# Varying a minibinder against EthD, one side chain at a time

The target was the bacterial ethyl tert-butyl ether degradation protein EthD: MVKLVAIYRKPENTDTFDEHYFNVHTPLAEKMPGLRKLEVNKVYGAPMGESNLHLLAEMYFDNKEDLNAAMTSPEGKAAARDLMGFAGKIVSMHFAEVL

The starting design was a minibinder of 79 residues: SPQEERQRELFKDLSKLSTAVDEGIARVKKKGESKESVKKEVAKLVAEYMEKYKNNKEAQDLVLAAQKELLKELAKIKQ

The predicted pose of the binder on its target:
Amino acid sequence: MVKLVAIYRKPENTDTFDEHYFNVHTPLAEKMPGLRKLEVNKVYGAPMGESNLHLLAEMYFDNKEDLNAAMTSPEGKAAARDLMGFAGKIVSMHFAEVL
Amino acid sequence: SPQEERQRELFKDLSKLSTAVDEGIARVKKKGESKESVKKEVAKLVAEYMEKYKNNKEAQDLVLAAQKELLKELAKIKQ
């Protein structure tokens, strides 16, 4: 099992970011073929000072081939285009393996 | 950051490849262009990106996945 992990730094306006993320972006991301689970985590703090992160999204796939196919699908391309439009300056994307 | 900038460049290149794939499929469907002509066009782009990303296996896998999507979609078209 593998994950596509999106890490969002704090946006300038969290209410505007959250409205778009949950009303526009997640519906697009949820259409990706082979997506097993979308887990959305709001960062509420850090143990040693203030976090610069706002939100962590984890998208689960059975394997690397399915993740890659999802990213290159029409649905994955639509989600990526939307992501770059509203969060391109604050998002970092990572591939991870579930051990 | 430098890592985020490299990631944006990769997504821009994948977008170019995706556009070539989508437009190629449309030419086969609407203008009767041969599947082989489109496959050759996309294979040239794939070769260029495989060389550009020769030290980045994950990028290479994404480039190859886009080519696989083309082949899958072309197989659905009757000529």
């Amino acid at each position: 099992m593998v994950k596509l992990v999106a890490i969002y730094r704090k946006p300038e306006n969290t209410d505007t970011f959250d409205e778009h993320y949950f009303n526009v972006h997640t519906p697009l991301a949820e259409k990706m073929p082979g997506l097993r689970k979308l887990e959305v985590n709001k960062v509420y703090g850090a143990p040693m000072g203030e976090s610069n992160l706002h939100l962590l999204a984890e998208m689960y796939f059975d394997n690397k081939e399915d993740l890659n196919a999802a990213m290159t699908s029409p649905e994955g391309k639509a989600a990526a285009r939307d992501l770059m439009g509203f969060a391109g300056k604050i998002v970092s994307m990572h591939f991870a393996e579930v051990l | 950051s430098p890592q985020e900038e490299r990631q944006r460049e990769l997504f821009k290149d994948l977008s170019k490849l995706s556009t070539a794939v989508d437009e190629g499929i449309a030419r086969v469907k609407k203008k009767g262009e041969s599947k082989e002509s489109v496959k050759k066009e996309v294979a040239k782009l794939v070769a260029e990106y495989m060389e550009k990303y020769k030290n980045n296996k994950e990028a290479q896998d994404l480039v190859l996945a886009a080519q696989k999507e083309l082949l899958k979609e072309l197989a659905k078209i009757k000529q």

The site on EthD combined a helical stretch, from N68 to M84, with neighboring loops and strand residues including R9, M93 and F95. The binder faced it with helices 1 and 3. Every structure and binding outcome described here was computed, not measured. Each trial made one change to the best design so far, called the template.

## Helix 3, from target P74 to F95

Trial 1 made the change E69K in helix 3, where the glutamate only grazed target T72 and P74. The complex was predicted to form less readily. The variant could not be placed confidently on EthD, leaving no contacts to explain the drop, and E69 stayed.

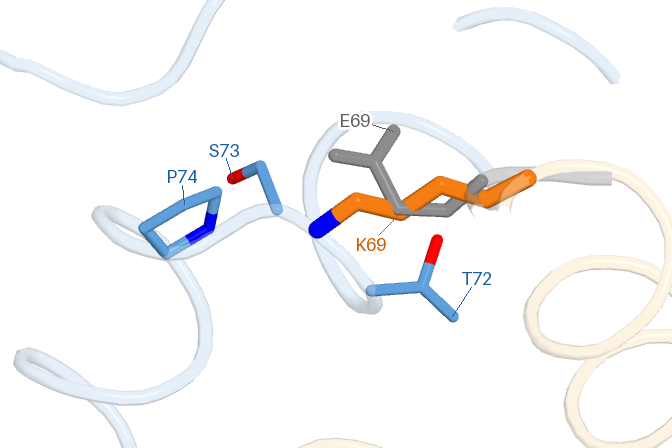
E69K beside target T72, S73 and P74, with the old side chain in gray, the new one in orange and target residues in blue. The close-ups each come from a single predicted structure, whose polar contacts are dashed; the description keeps to bonds found in a majority of the models.

Trial 2, E58D, shortened a glutamate that rested against target F95. This binder was a comparable predicted hit to the template and was not kept. Aspartate still reached F95, suggesting that either length served, and binder K68 gained a salt bridge to target E65.

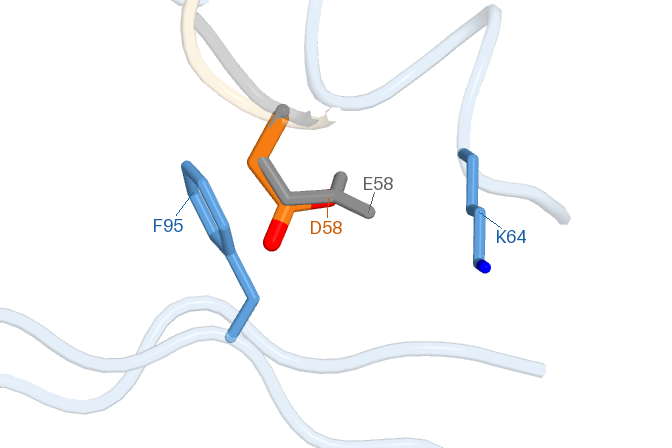
E58D with target K64 and F95.

Trial 3, A65R, replaced an alanine nestled against target N68 and T72. The variant was modelled as a weaker binder, with no reliable placement, and was dropped. Arginine may have been too bulky for so close an approach.

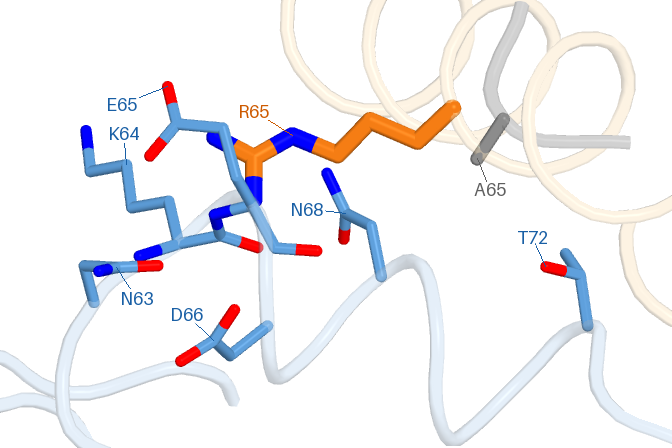
A65R laid onto the earlier design's pose, near target E65, N68 and T72.

## Around target R81, K77 and E65

Trial 4 introduced S15D in helix 1, where the serine had no lasting contact with EthD. Upon this change, the complex was predicted to form more readily. The aspartate made a salt bridge with target R81, which probably outweighed the loss of a hydrogen bond between binder S18 and target K77. S15D was carried forward.

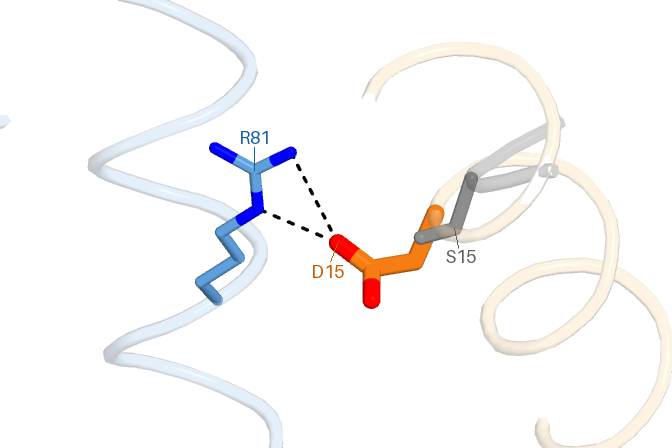
S15D with target R81.

Trial 5, D22E, lengthened a helix 1 acid already paired with target K77. The result was a far stronger predicted hit and became the template. The salt bridge persisted, binder T19 gained a hydrogen bond to the same lysine, and binder D15 settled against target R81, while binder A65 lost touch with target T72. The extra methylene may have let helix 1 seat more comfortably.

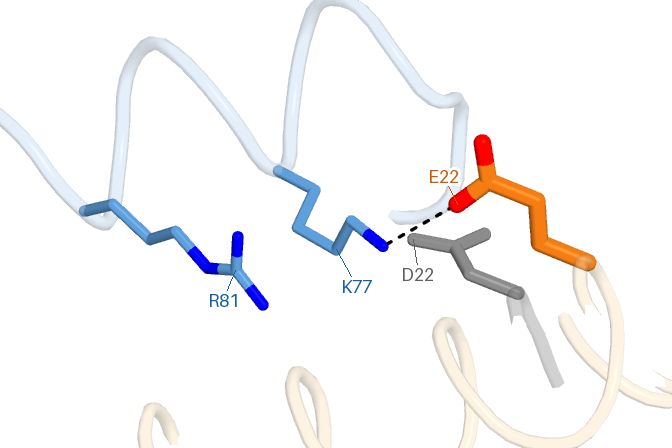
D22E with target K77 and R81.

Trial 6, K68R, exchanged a helix 3 lysine that by then formed a salt bridge with target E65. The variant was computed to be about as effective a binder, and K68 stayed. Arginine held no consistent contact, so that bridge probably contributed little.

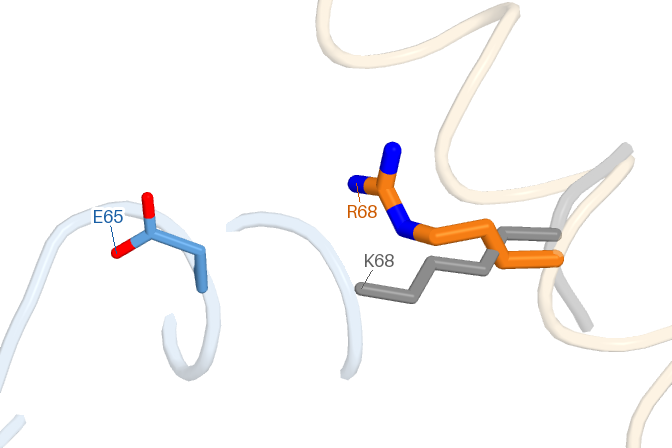
Binder change K68R near target E65.

Trial 7, D15E, extended the aspartate that lay against target R81 and paired with its charge. The complex was predicted to form far less readily, so D15 remained. Glutamate kept the salt bridge but leaned on target K77 instead of R81. The position apparently needed the shorter side chain's fit as well as its charge.

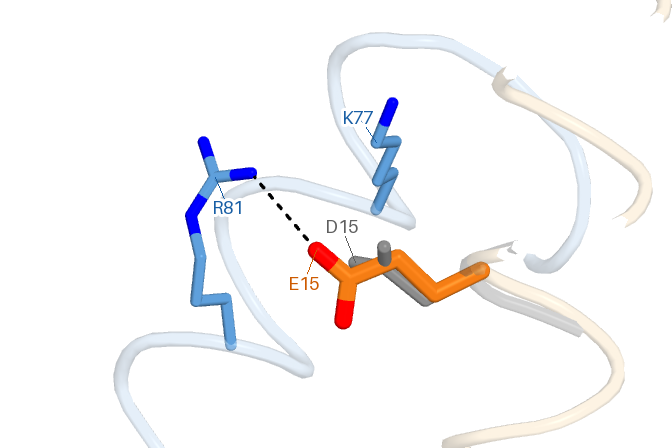
D15E with target K77 and R81.

## Helix 1 near target G88 and R9

Trial 8, R8S, removed an arginine that lay across target M84 and G88 and hydrogen-bonded to the G88 backbone. This binder was a far weaker predicted hit and was set aside. Serine merely brushed M84, and was probably too short to replace either the packing or the hydrogen bond.

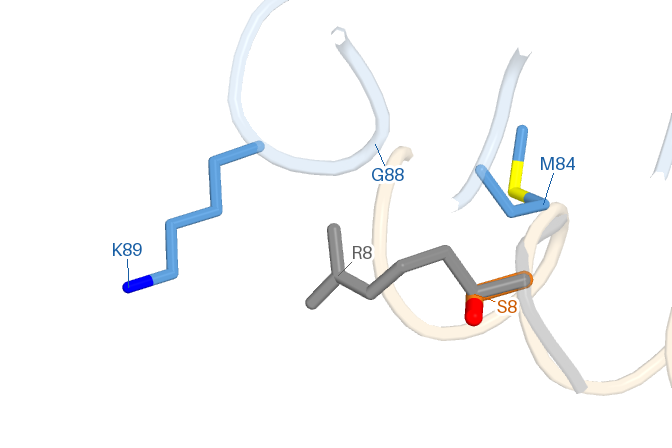
R8S with target M84, G88 and K89.

Trial 9, E4R, reversed the charge of a residue salt-bridged to target R9. The variant was expected to bind about as well as the template and was not adopted. Two positive charges now sat close together, while binder L62 gained contact with target F95. Either the bridge mattered little or the new packing offset its loss.

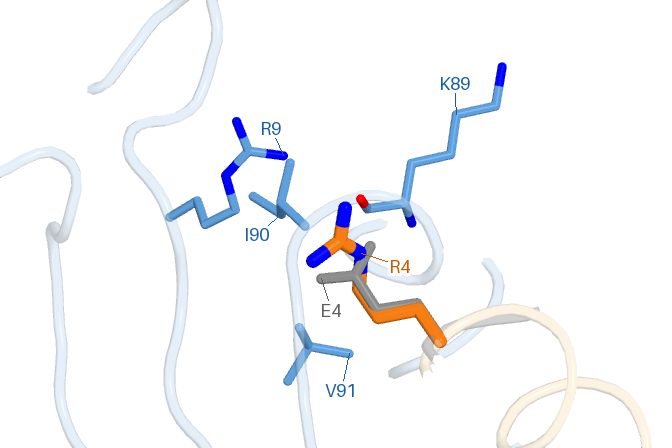
E4R with target R9, K89, I90 and V91.

## Helix 3 beside target P74 and N68

Trial 10, E69R, replaced a glutamate that had no persistent target contact in this template. The complex was predicted to form far more readily, and E69R was carried forward. Arginine lay against target P74, while binder E22 lost its salt bridge to target K77. Positive charge alone seems an unlikely explanation, since lysine had fared poorly here, albeit on an earlier template. Arginine's flat guanidinium group may have suited the proline ring better.

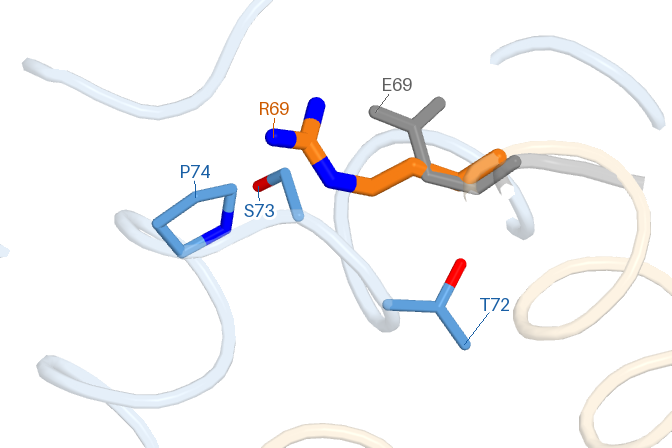
E69R with target T72, S73 and P74.

Trial 11, D61L, put a hydrophobic residue where aspartate had skimmed target N68. It gave a comparable predicted hit, and D61 stayed. Leucine also only skimmed N68, apparently finding little surface to bury, and binder Q7 lost contact with target S92.

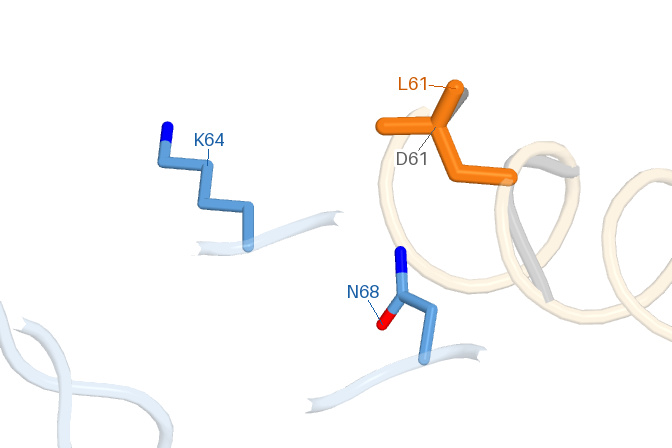
D61L with target K64 and N68.

## From target R9 across to M71

Trial 12 tested E4R on the updated template, where the glutamate still paired with target R9. The variant was again modelled as a similarly effective binder and was not kept. This time arginine pressed against target R9 and V91 and hydrogen-bonded to the backbone of target K89, perhaps balancing the repulsion between like charges.

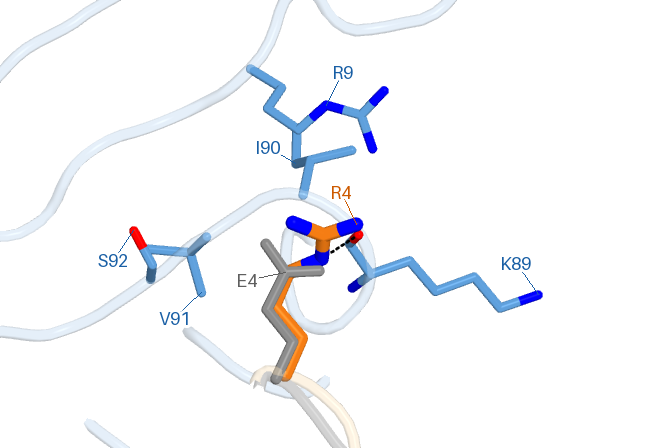
E4R with target R9, K89, V91 and S92.

Trial 13, L62Y, enlarged a helix 3 leucine seated among target N68, M71 and F95. Upon this change, the complex was predicted to form far less readily, and L62 stayed. Tyrosine touched target M71 and T72 and hydrogen-bonded to the M71 backbone, and binder D15 gained a salt bridge to target K77. However, binder R8 lost its packing against target M84 and G88, and binder F11 came off M71. The larger ring probably disturbed the seating of helix 1.

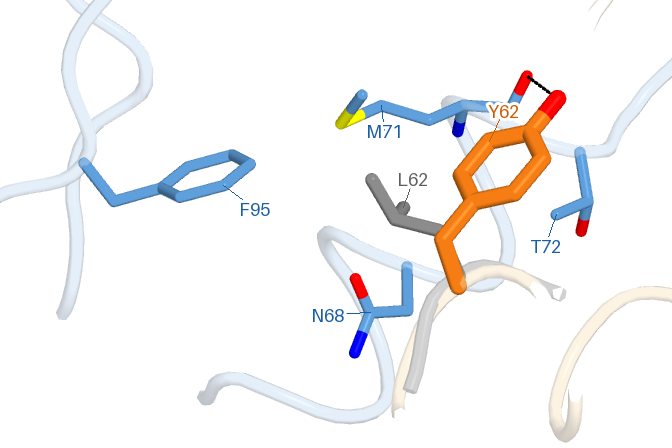
L62Y with target N68, M71, T72 and F95.

Trial 14, S18Y, placed a ring on helix 1 where serine had rested against target K77. This binder was a far weaker predicted hit and was dropped. Tyrosine reached target M71, T72 and K77, binder Q7 and R69 gained hydrogen bonds to the target backbone, and binder E22 regained its salt bridge. Yet binder A65 and A66 lost their contacts with target N68 and T72, respectively, suggesting that the ring wedged part of helix 3 away.

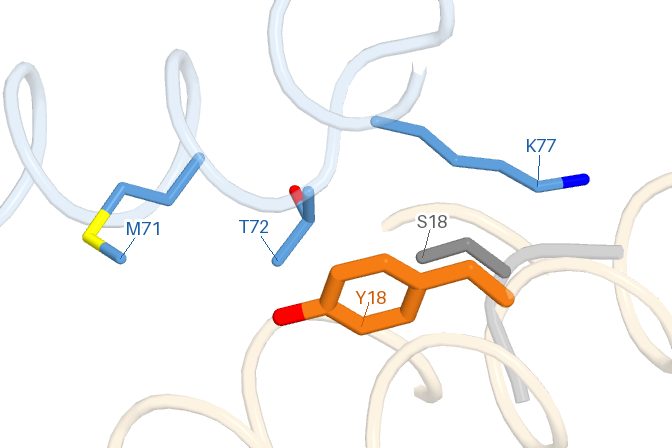
S18Y with target M71, T72 and K77.

## The polar side chains of target R9 and N68

Trial 15, E4D, shortened the acid paired with target R9. The variant was predicted to bind about equally well, and E4 stayed. Aspartate preserved the salt bridge, consistent with a tolerant position.

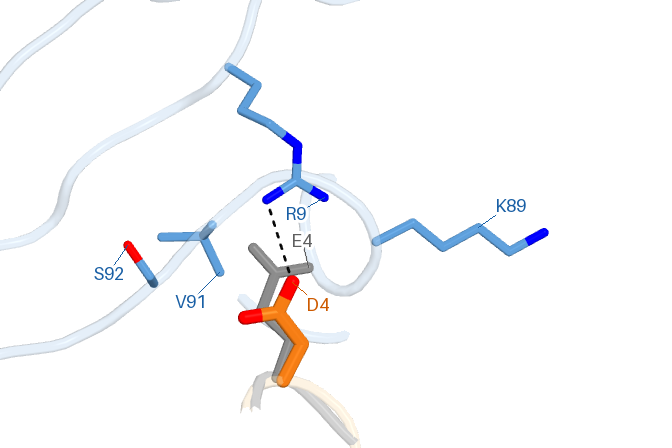
E4D with target R9, K89, V91 and S92.

Trial 16, D61Y, returned to the aspartate that lightly touched target N68. The complex was computed to form about as readily, leaving the template unchanged. Tyrosine made the same glancing contact, so this position probably lay at the fringe of the interface.

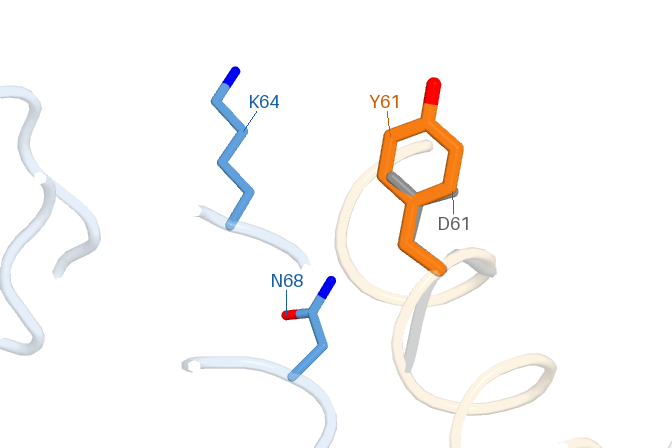
D61Y with target K64 and N68.

Trial 17, A65S, added a hydroxyl to the alanine against target N68. The binder was a comparable predicted hit and was not kept. Serine retained that contact and hydrogen-bonded to target T72 and the backbone of target N68 and A69. Binder E4 replaced Q7 against target S92, and binder D61 met target K64. The new hydrogen bonds may only have repaid the cost of stripping water from the hydroxyl.

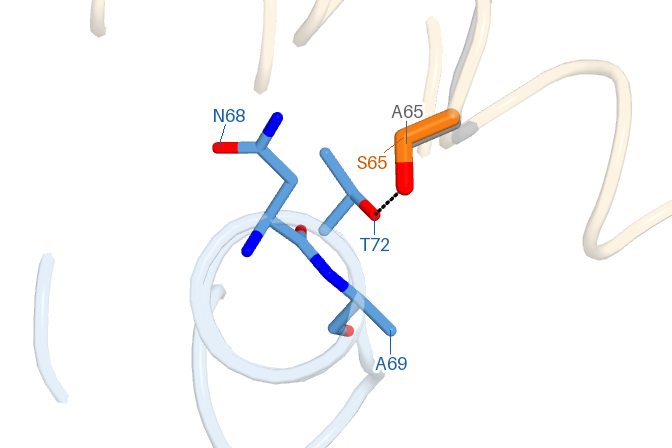
A65S with target N68, A69 and T72.

## The whole interface

The best design carried S15D/D22E/E69R and was predicted to bind far better than the start, with a confidently modelled interface: SPQEERQRELFKDLDKLSTAVEEGIARVKKKGESKESVKKEVAKLVAEYMEKYKNNKEAQDLVLAAQKRLLKELAKIKQ

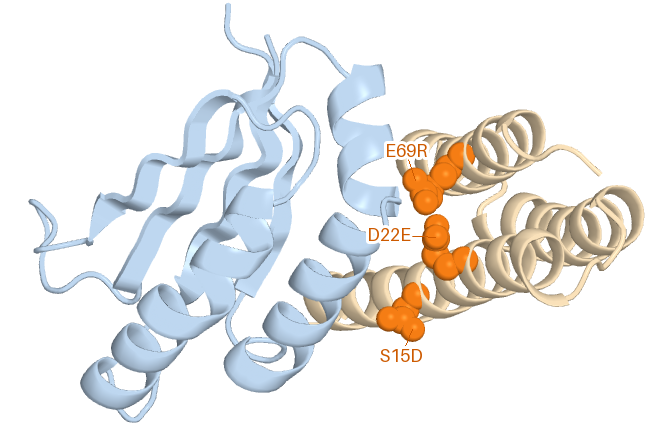
The final complex, with EthD in pale blue, the binder in pale orange and side chains that differ from the start as orange spheres.

The predictions favored a hydrophobic center, with binder F11 against target M71, M84 and M93, and binder L62 against target N68, M71 and F95. Binder Q7 hydrogen-bonded to the M93 backbone, though neither Q7 nor F11 was varied. Around this center, they favored arginine at binder position 8, reaching target M84 and G88, and at 69, against target P74. They also favored acids of particular lengths: aspartate at binder position 15 for target R81, and glutamate at 22, which ended up against P74 as well.

Binder positions 4, 58, 61 and 68 tolerated the changes tried, and 65 accepted the small alanine or serine. The predictions argued against tyrosine at 18 or 62, arginine at 65, serine at 8, glutamate at 15 and, on the starting design, lysine at 69. Where the two proteins already fitted closely, preserving that fit appeared to matter more than adding contacts with a larger side chain.